# Editing a minibinder against a Streptomyces alpha/beta hydrolase

The target, an alpha/beta hydrolase from Streptomyces (possibly one domain of it): MFRTRWASRDVTLVAHSNAGLFVPVIRRGLDHPVAGSVFVDAALPARSGPTPVAPPELLEFLRPMAVNGKLPRWTDWWDEADVAPMFSDPKTRETVIEEQPTLPLSYYEQHIPVPDGWDDHPCSYLLFGPPYDDFATEARERGWRVADLPGDHLHQIVDPAGTARHLAEWATAA

The starting design, a 71-residue minibinder: SKFLIIFPNPENITNEDGRVTVPLKKDGKSDFKSLRKLAEALLKKGISIYLGSDSDDDEDTLIIDVDLNKN

A model of the two together, with the target as the first chain:
Amino acid sequence: MFRTRWASRDVTLVAHSNAGLFVPVIRRGLDHPVAGSVFVDAALPARSGPTPVAPPELLEFLRPMAVNGKLPRWTDWWDEADVAPMFSDPKTRETVIEEQPTLPLSYYEQHIPVPDGWDDHPCSYLLFGPPYDDFATEARERGWRVADLPGDHLHQIVDPAGTARHLAEWATAA
Amino acid sequence: SKFLIIFPNPENITNEDGRVTVPLKKDGKSDFKSLRKLAEALLKKGISIYLGSDSDDDEDTLIIDVDLNKN
Repeated sequence: MFRTRWASRDVTLVAHSNAGLFVPVIRRGLDHPVAGSVFVDAALPARSGPTPVAPPELLEFLRPMAVNGKLPRWTDWWDEADVAPMFSDPKTRETVIEEQPTLPLSYYEQHIPVPDGWDDHPCSYLLFGPPYDDFATEARERGWRVADLPGDHLHQIVDPAGTARHLAEWATAA
Repeated sequence: SKFLIIFPNPENITNEDGRVTVPLKKDGKSDFKSLRKLAEALLKKGISIYLGSDSDDDEDTLIIDVDLNKN
């Protein structure tokens, strides 16, 4: 059991992209109260039962890319025209690519548990853009606070001040 | 003050037969260089953050034994 140096602080979980699927199990396992969760251009845990990591259509798309069960980095899944606009300069792109490990195809075949009560705290959604607007719509239907900060999928790197402003507003309580 | 735990990418999170491991480190690396500007902006607002791992001690590794019966 991990006991942390944040024991006397309010803790908010912030998840980008597919990390959103793990928020319920992360909250369940933290030995510290969690005051809120923020989903940033993120996939959402299912309302109940396990959450599939990838829908069937994505799995069909990914299977032919796997070599010995390993996928390329996600920036290599897509055409250059889809990836290049996410970055303001080549050095930032190189840094992001270096920070990405490769994942096995089996990672995307998983189903992630959704423990009851994980969302008994304020939840918020920060939308950058398509295709994550469907998840923002679901967040609104769940009664969460939702804000738009238009950008590409990695907008937290492009506009860190704007991103920080929203996160600061939503960090913790009431 | 507030403390954010930021999970920018799930590639360091594993689920092996109901044991979910969330290393607060990225595979032997202590930070996400691409997020330093966000961290600075949050710090200017008085918010401490944690970006996975900035240390190689075991206190920065979270192991979660998932109770599938508590759904």

At the start, the binder's first strand paired with the target strand running from Asp10 to His16. The binder's helix lay against the target helix bearing Pro160, Ala164 and Leu167, and one binder loop reached the target's Glu99. All structures and effects described here were computed, and none was measured.

## Step 1: K2E

The binder's Lys2 formed a salt bridge with the target's Asp10 and touched Ala171 and Thr172. With glutamate there, the design scored about level with the start, which was retained.

Glu2 rested against the target's Trp6 and made a backbone hydrogen bond with Thr12, while the binder's Phe3 lost its bond to Asp10. The strand's tip seemed able to rearrange and do without the salt bridge.

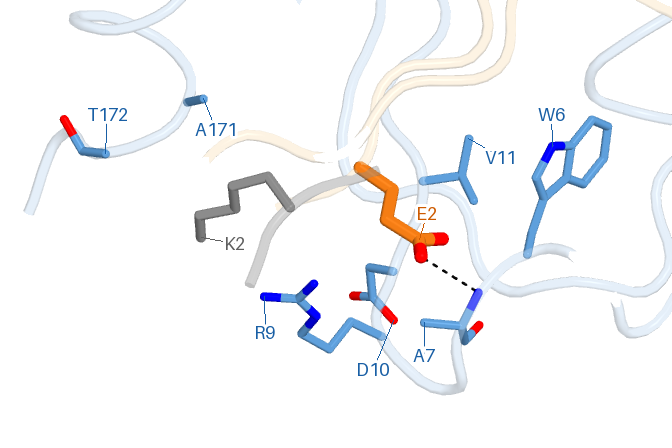
K2E near the target's Trp6 and Asp10, with the old side chain gray, the new one orange and target residues blue. Each close-up shows one of several predicted models, with close polar atoms joined by dashes; the text counts only contacts that most of the models share.

## Step 2: N9S and D60T

The binder's Asn9 had no consistent target contact, and its Asp60 only grazed the target's Arg5. Replacing both made no real difference, and neither substitution was kept.

Ser9 brushed the target's Ala19, and Thr60 stayed at the fringe of Arg5. Both positions remained peripheral, which may explain the flat result.

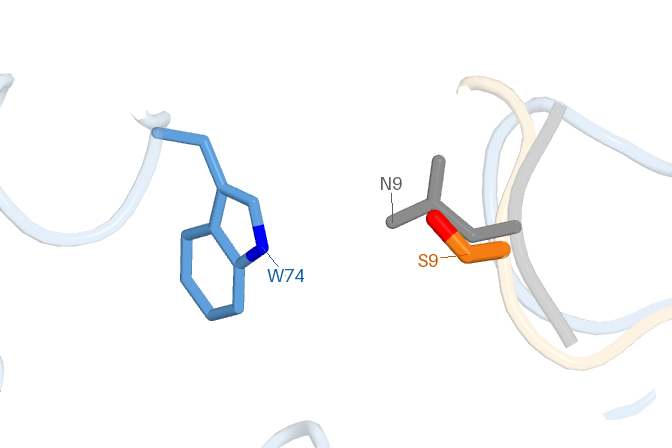
N9S, shown with the target's Trp74.

## Step 3: D60S

The binder's Asp60, still just within reach of the target's Arg5, now became serine. This variant scored above the start and became the best design so far.

Ser60 made no lasting target contact. Elsewhere, the binder's Ser1 gained a backbone hydrogen bond with the target's Asp10, and its Leu4 reached Leu167. The benefit was probably indirect, since the contacts at position 60 do not explain it.

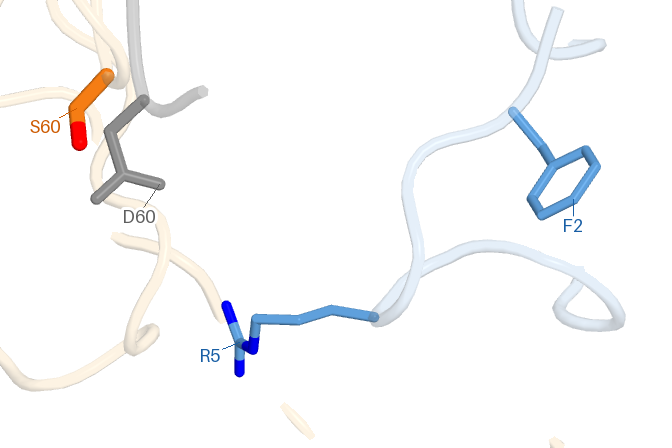
D60S, with the target's Phe2 and Arg5.

## Step 4: I6T and S48W

The binder's Ile6 lay against the target's Val14, and its Ser48 hydrogen-bonded to Arg9. The double substitution scored far below the best design so far and was dropped.

The binder shifted on the target. Thr6 made a backbone hydrogen bond with Val14, but Trp48 found no stable partner. Either a more polar strand residue or a bulky ring in place of a small hydrogen-bonding group could have been responsible.

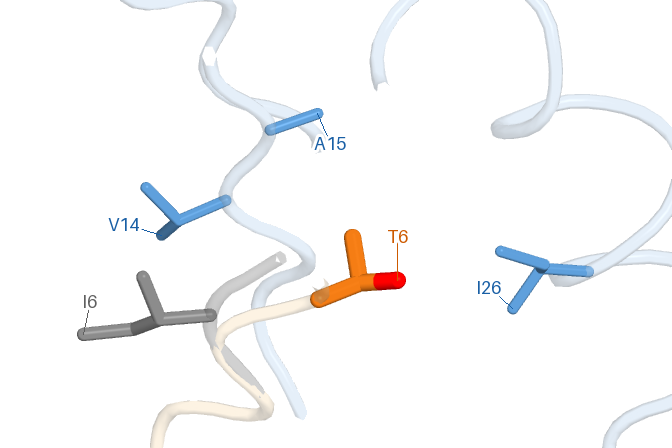
I6T, with the target's Val14, Ala15 and Ile26.

## Step 5: N15S and V66D

The binder's Asn15 made hydrogen bonds with the target's Gln110, and its Val66 sat against Val25 and Pro113. Together, the substitutions scored below the best design so far and were discarded.

Ser15 kept a hydrogen bond to Gln110, whereas Asp66 lost touch with the target. A carboxylate is a poor match for valine and proline, making V66D the likelier cause, though it was not tested alone.

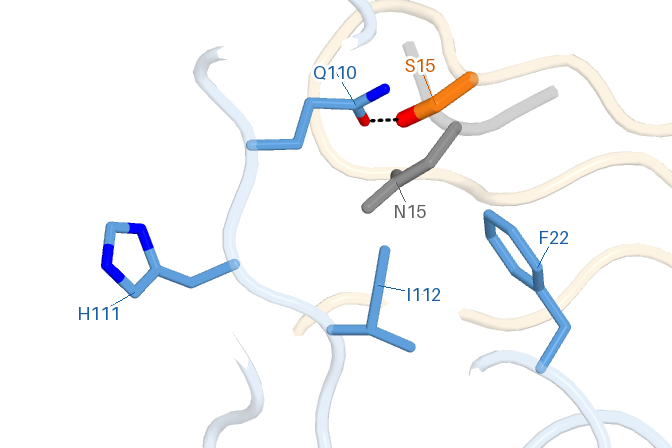
N15S, with the target's Phe22, Gln110, His111 and Ile112.

## Step 6: L4E

The binder's Leu4 nestled against the target's Thr12, Val14 and Leu167. Glutamate here sent the score far below that of the best design so far, so leucine stayed.

The variant could not be placed reliably on the target. With the strand aligned as it was, position 4 faced a largely nonpolar patch, where burying a charge would probably be costly.

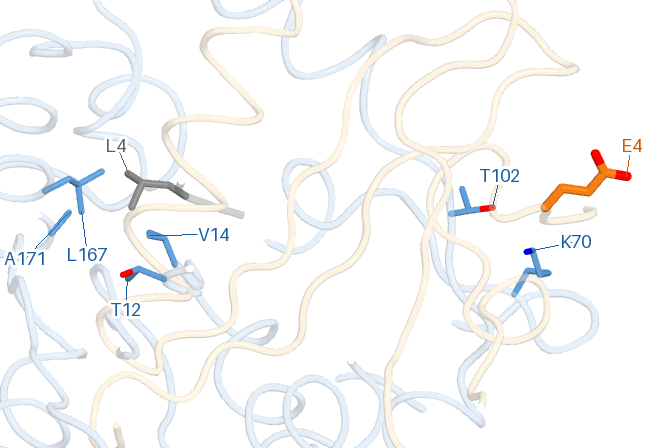
L4E laid onto the earlier design's pose, with the target's Thr12, Val14 and Leu167.

## Step 7: L42K and L68M

The binder's Leu42 touched the target's Ala164 and Leu167, while its Leu68 met Pro113. This pair scored far below the best design so far and was set aside.

No convincing binding arrangement emerged. Methionine is a mild replacement for leucine, but lysine would bring a charge into the hydrophobic contact between the helices. That points toward L42K without proving it.

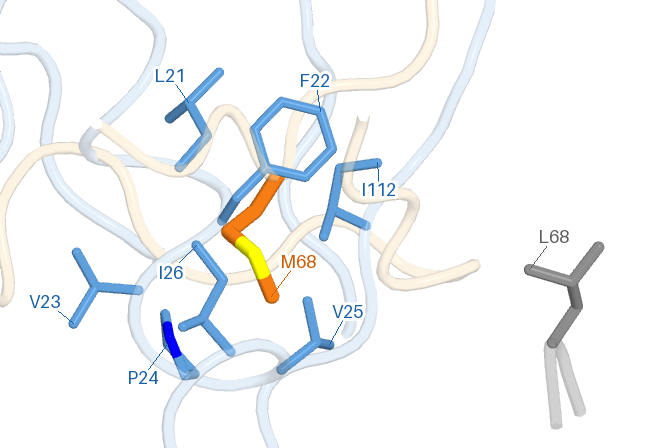
L68M laid onto the earlier design's pose, with the target's Phe22, Val25 and Ile112.

## Step 8: F32K and I49E

The binder's Phe32 leaned on the target's Glu99, and its Ile49 had no regular target contact. The resulting design scored far below the best design so far, and both substitutions were abandoned.

Again, the binder's position was uncertain. Lysine should be comfortable near a glutamate, so I49E may have disturbed the binder's own fold by putting a charge in a hydrophobic strand position. The two effects could not be separated.

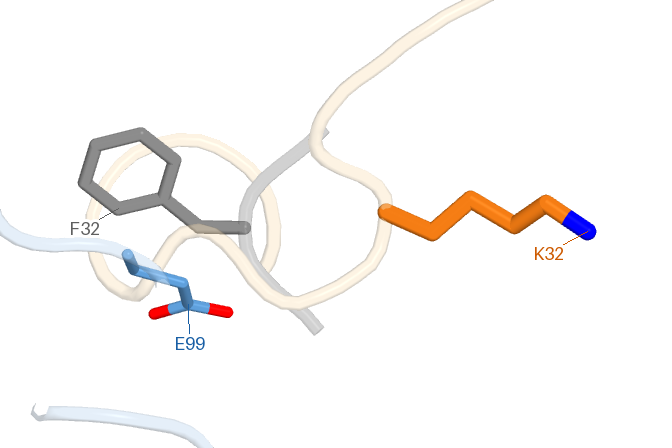
F32K laid onto the earlier design's pose, with the target's Glu99.

## Step 9: F32R and Y50M

The binder's Phe32, beside the target's Glu99, was changed along with Tyr50, which had no persistent target contact. The combination scored above the best design so far and replaced it.

Arg32 still lay against Glu99, while Met50 made a new contact with the target's Trp6. The binder's Asp27 also gained a salt bridge with Arg5. Arginine complements an acidic neighbor, and flexible methionine fits well against an aromatic ring, so either could have helped.

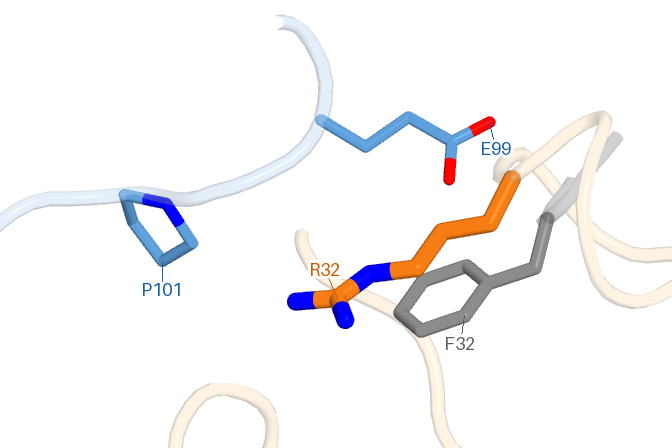
F32R, with the target's Glu99 and Pro101.

## Step 10: F3R and L4K

The binder's Phe3 touched the target's Trp6 and Arg9 and paired through its backbone with Asp10 and Thr12. Its Leu4 rested on Thr12. With both replaced, the design scored far below the best design so far and was not kept.

The prediction gave no dependable placement. Two adjacent positive charges may have disrupted the strand's packing, particularly with the target's Arg9 nearby.

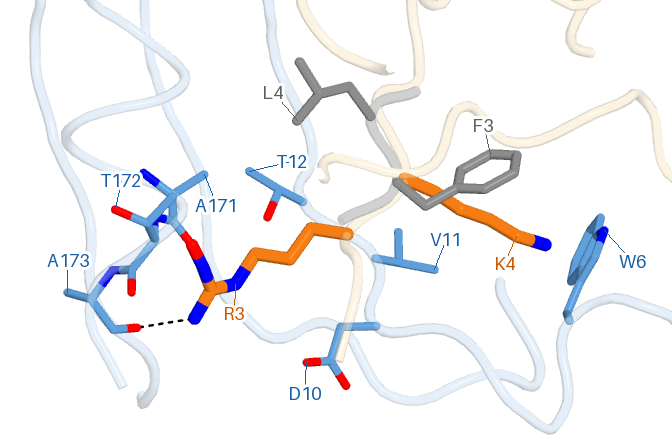
F3R and L4K, with the target's Trp6, Asp10 and Thr12.

## Step 11: L4E and P8L

The binder's Leu4 contacted the target's Thr12, and its Pro8 made a backbone hydrogen bond to His16. This variant scored far above the best design so far and took its place.

The strand pairing had slipped by one residue. Glu4 now made the backbone bonds to the target's Asp10 and Thr12, formerly Phe3's role, and lay against Arg9. Leu8 paired with Val14 and His16 and fitted against Ala15 and Ile26.

Proline lacks a backbone NH, so replacing it plausibly allowed the new alignment. That would also explain the contrast with step 6: glutamate now faced an arginine instead of a nonpolar patch. P8L was never tested alone, however, so the credit belongs to the pair.

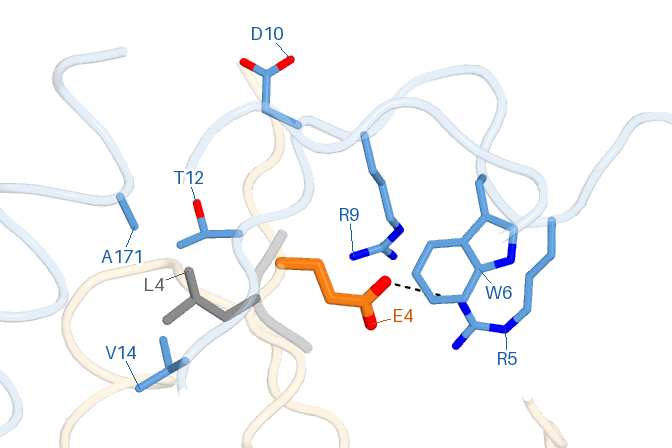
L4E, with the target's Arg9, Asp10 and Thr12.

## Step 12: M50V and L68P

The binder's Met50 touched the target's Trp6, and its Leu68 covered Val25 and Pro113. The new pair scored below the best design so far and went no further.

Neither Val50 nor Pro68 maintained contact with the target. Both have less reach than the residues they replaced, and losing either hydrophobic contact could account for the decline.

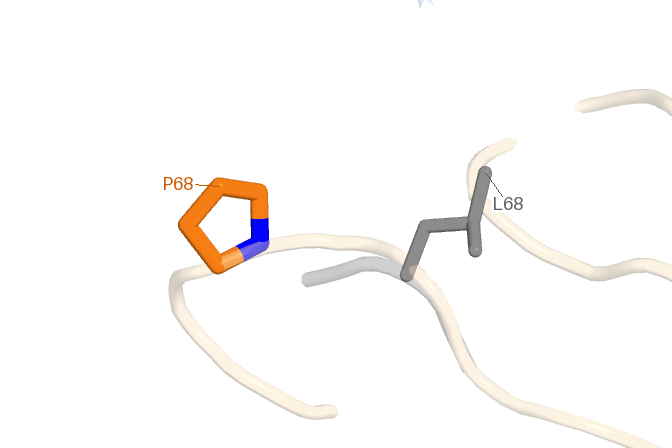
L68P, with the old binder laid onto the new pose and no target residue close enough to be drawn.

## Step 13: F3H and R32I

The binder's Phe3 now sat against the target's Asp10 and Thr172, and its Arg32 against Glu99. Changing both left the score about where it was, and the best design so far stood.

His3 kept the Thr172 contact and hydrogen-bonded to the backbone of the target's Ala171. Ile32 scarcely reached Glu99, suggesting that a positive charge there was dispensable, unless the histidine compensated.

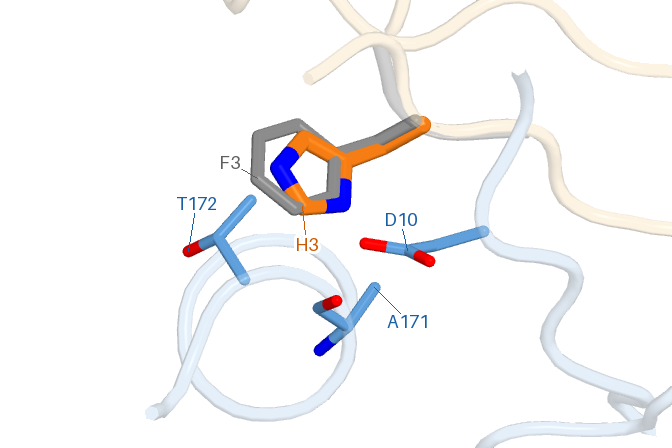
F3H, with the target's Asp10, Ala171 and Thr172.

## Step 14: E4Y and L8W

The binder's Glu4 paired with the target's Asp10 and Thr12 beside Arg9. Its Leu8 paired with Val14 and His16 and touched Ala15 and Ile26. The aromatic version scored far below the best design so far and was rejected.

The binder moved, leaving Tyr4 only skimming Thr12 and Val14, and Trp8 only skimming Val14 and His16. One or both rings may have been too bulky for close strand pairing.

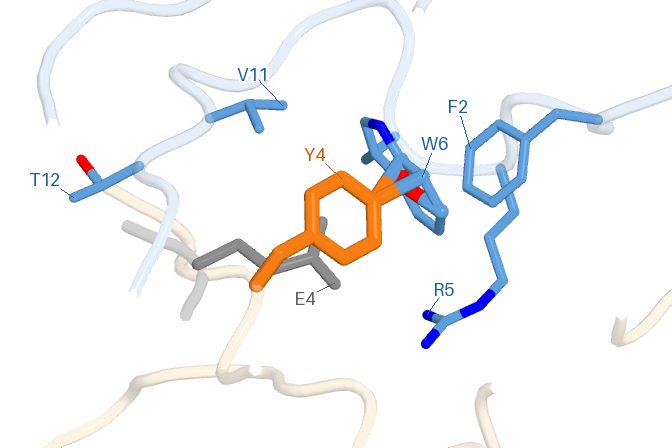
E4Y, with the old binder laid onto the new pose and the target's Trp6, Val11 and Thr12 drawn.

## Step 15: I6V and L8S

The binder's Ile6 paired with the target's Thr12 and Val14 and was surrounded by Trp6, Val11, Leu13 and Leu30. Its Leu8 continued the pairing against Ala15 and Ile26. Shrinking both gave a score far below that of the best design so far, which was retained.

No trustworthy complex was predicted. Valine and serine can still make backbone hydrogen bonds, so lost hydrophobic packing at one or both positions is the likely explanation.

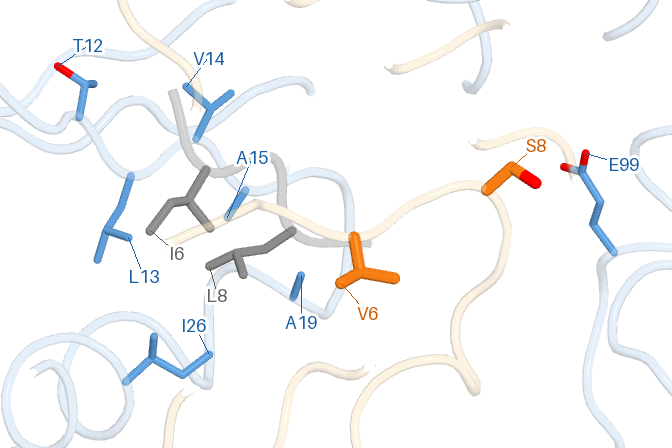
I6V and L8S laid onto the earlier design's pose, with the target's Leu13, Ala15 and Ile26.

## Step 16: F3H

The binder's Phe3, against the target's Asp10 and Thr172, was replaced on its own. The variant scored on a par with the best design so far and was not adopted.

His3 again touched Thr172 and bonded to the backbone of Ala171, so this position appeared to accept either ring. By comparison with step 13, R32I had probably mattered little too.

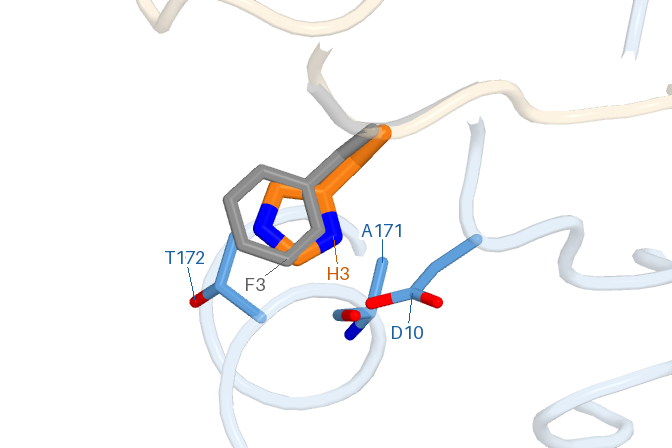
F3H alone, with the target's Asp10, Ala171 and Thr172.

## The final design

The overall best came from step 11 and carried L4E, P8L, F32R, Y50M and D60S. It scored far above the start, with a confidently predicted interface.

Its sequence: SKFEIIFLNPENITNEDGRVTVPLKKDGKSDRKSLRKLAEALLKKGISIMLGSDSDDDESTLIIDVDLNKN

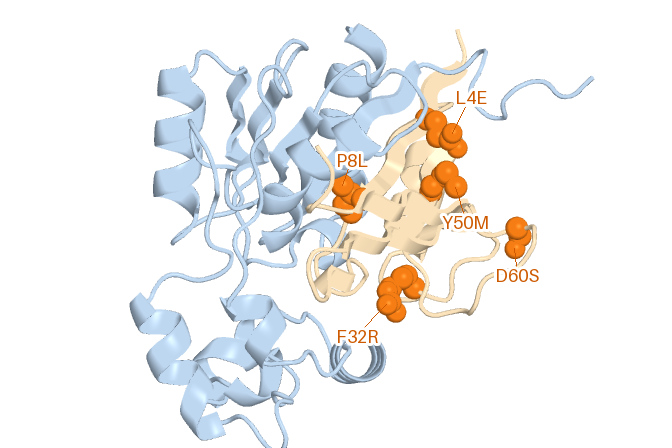
The final complex, with the target pale blue, the binder pale orange and side chains that differ from the start as orange spheres.

## What this target wants from a binder

The predictions favor a binder strand that pairs continuously with the target from Asp10 to His16. Binder positions 4, 6 and 8 carried most of that pairing: glutamate beside the target's Arg9, isoleucine among Trp6, Val11, Leu13 and Leu30, and leucine against Ala15 and Ile26. Glutamate at position 4 was favored only alongside Leu8, in the shifted alignment.

Around the strand, the models favor hydrophobic side chains with enough reach: the binder's Leu42 against the target's Ala164 and Leu167, Met50 against Trp6, and Val66 and Leu68 around Val25 and Pro113. The binder's Lys33 and Ser34 hydrogen-bonded to the target's Glu99 but were never varied. Positions 3 and 32 appeared tolerant.

The predictions argue against charges facing nonpolar patches, large aromatics at positions 4 and 8, and smaller side chains at 6 and 8. Most of these warnings come from paired substitutions, so they are firmer for the combinations than for any single residue.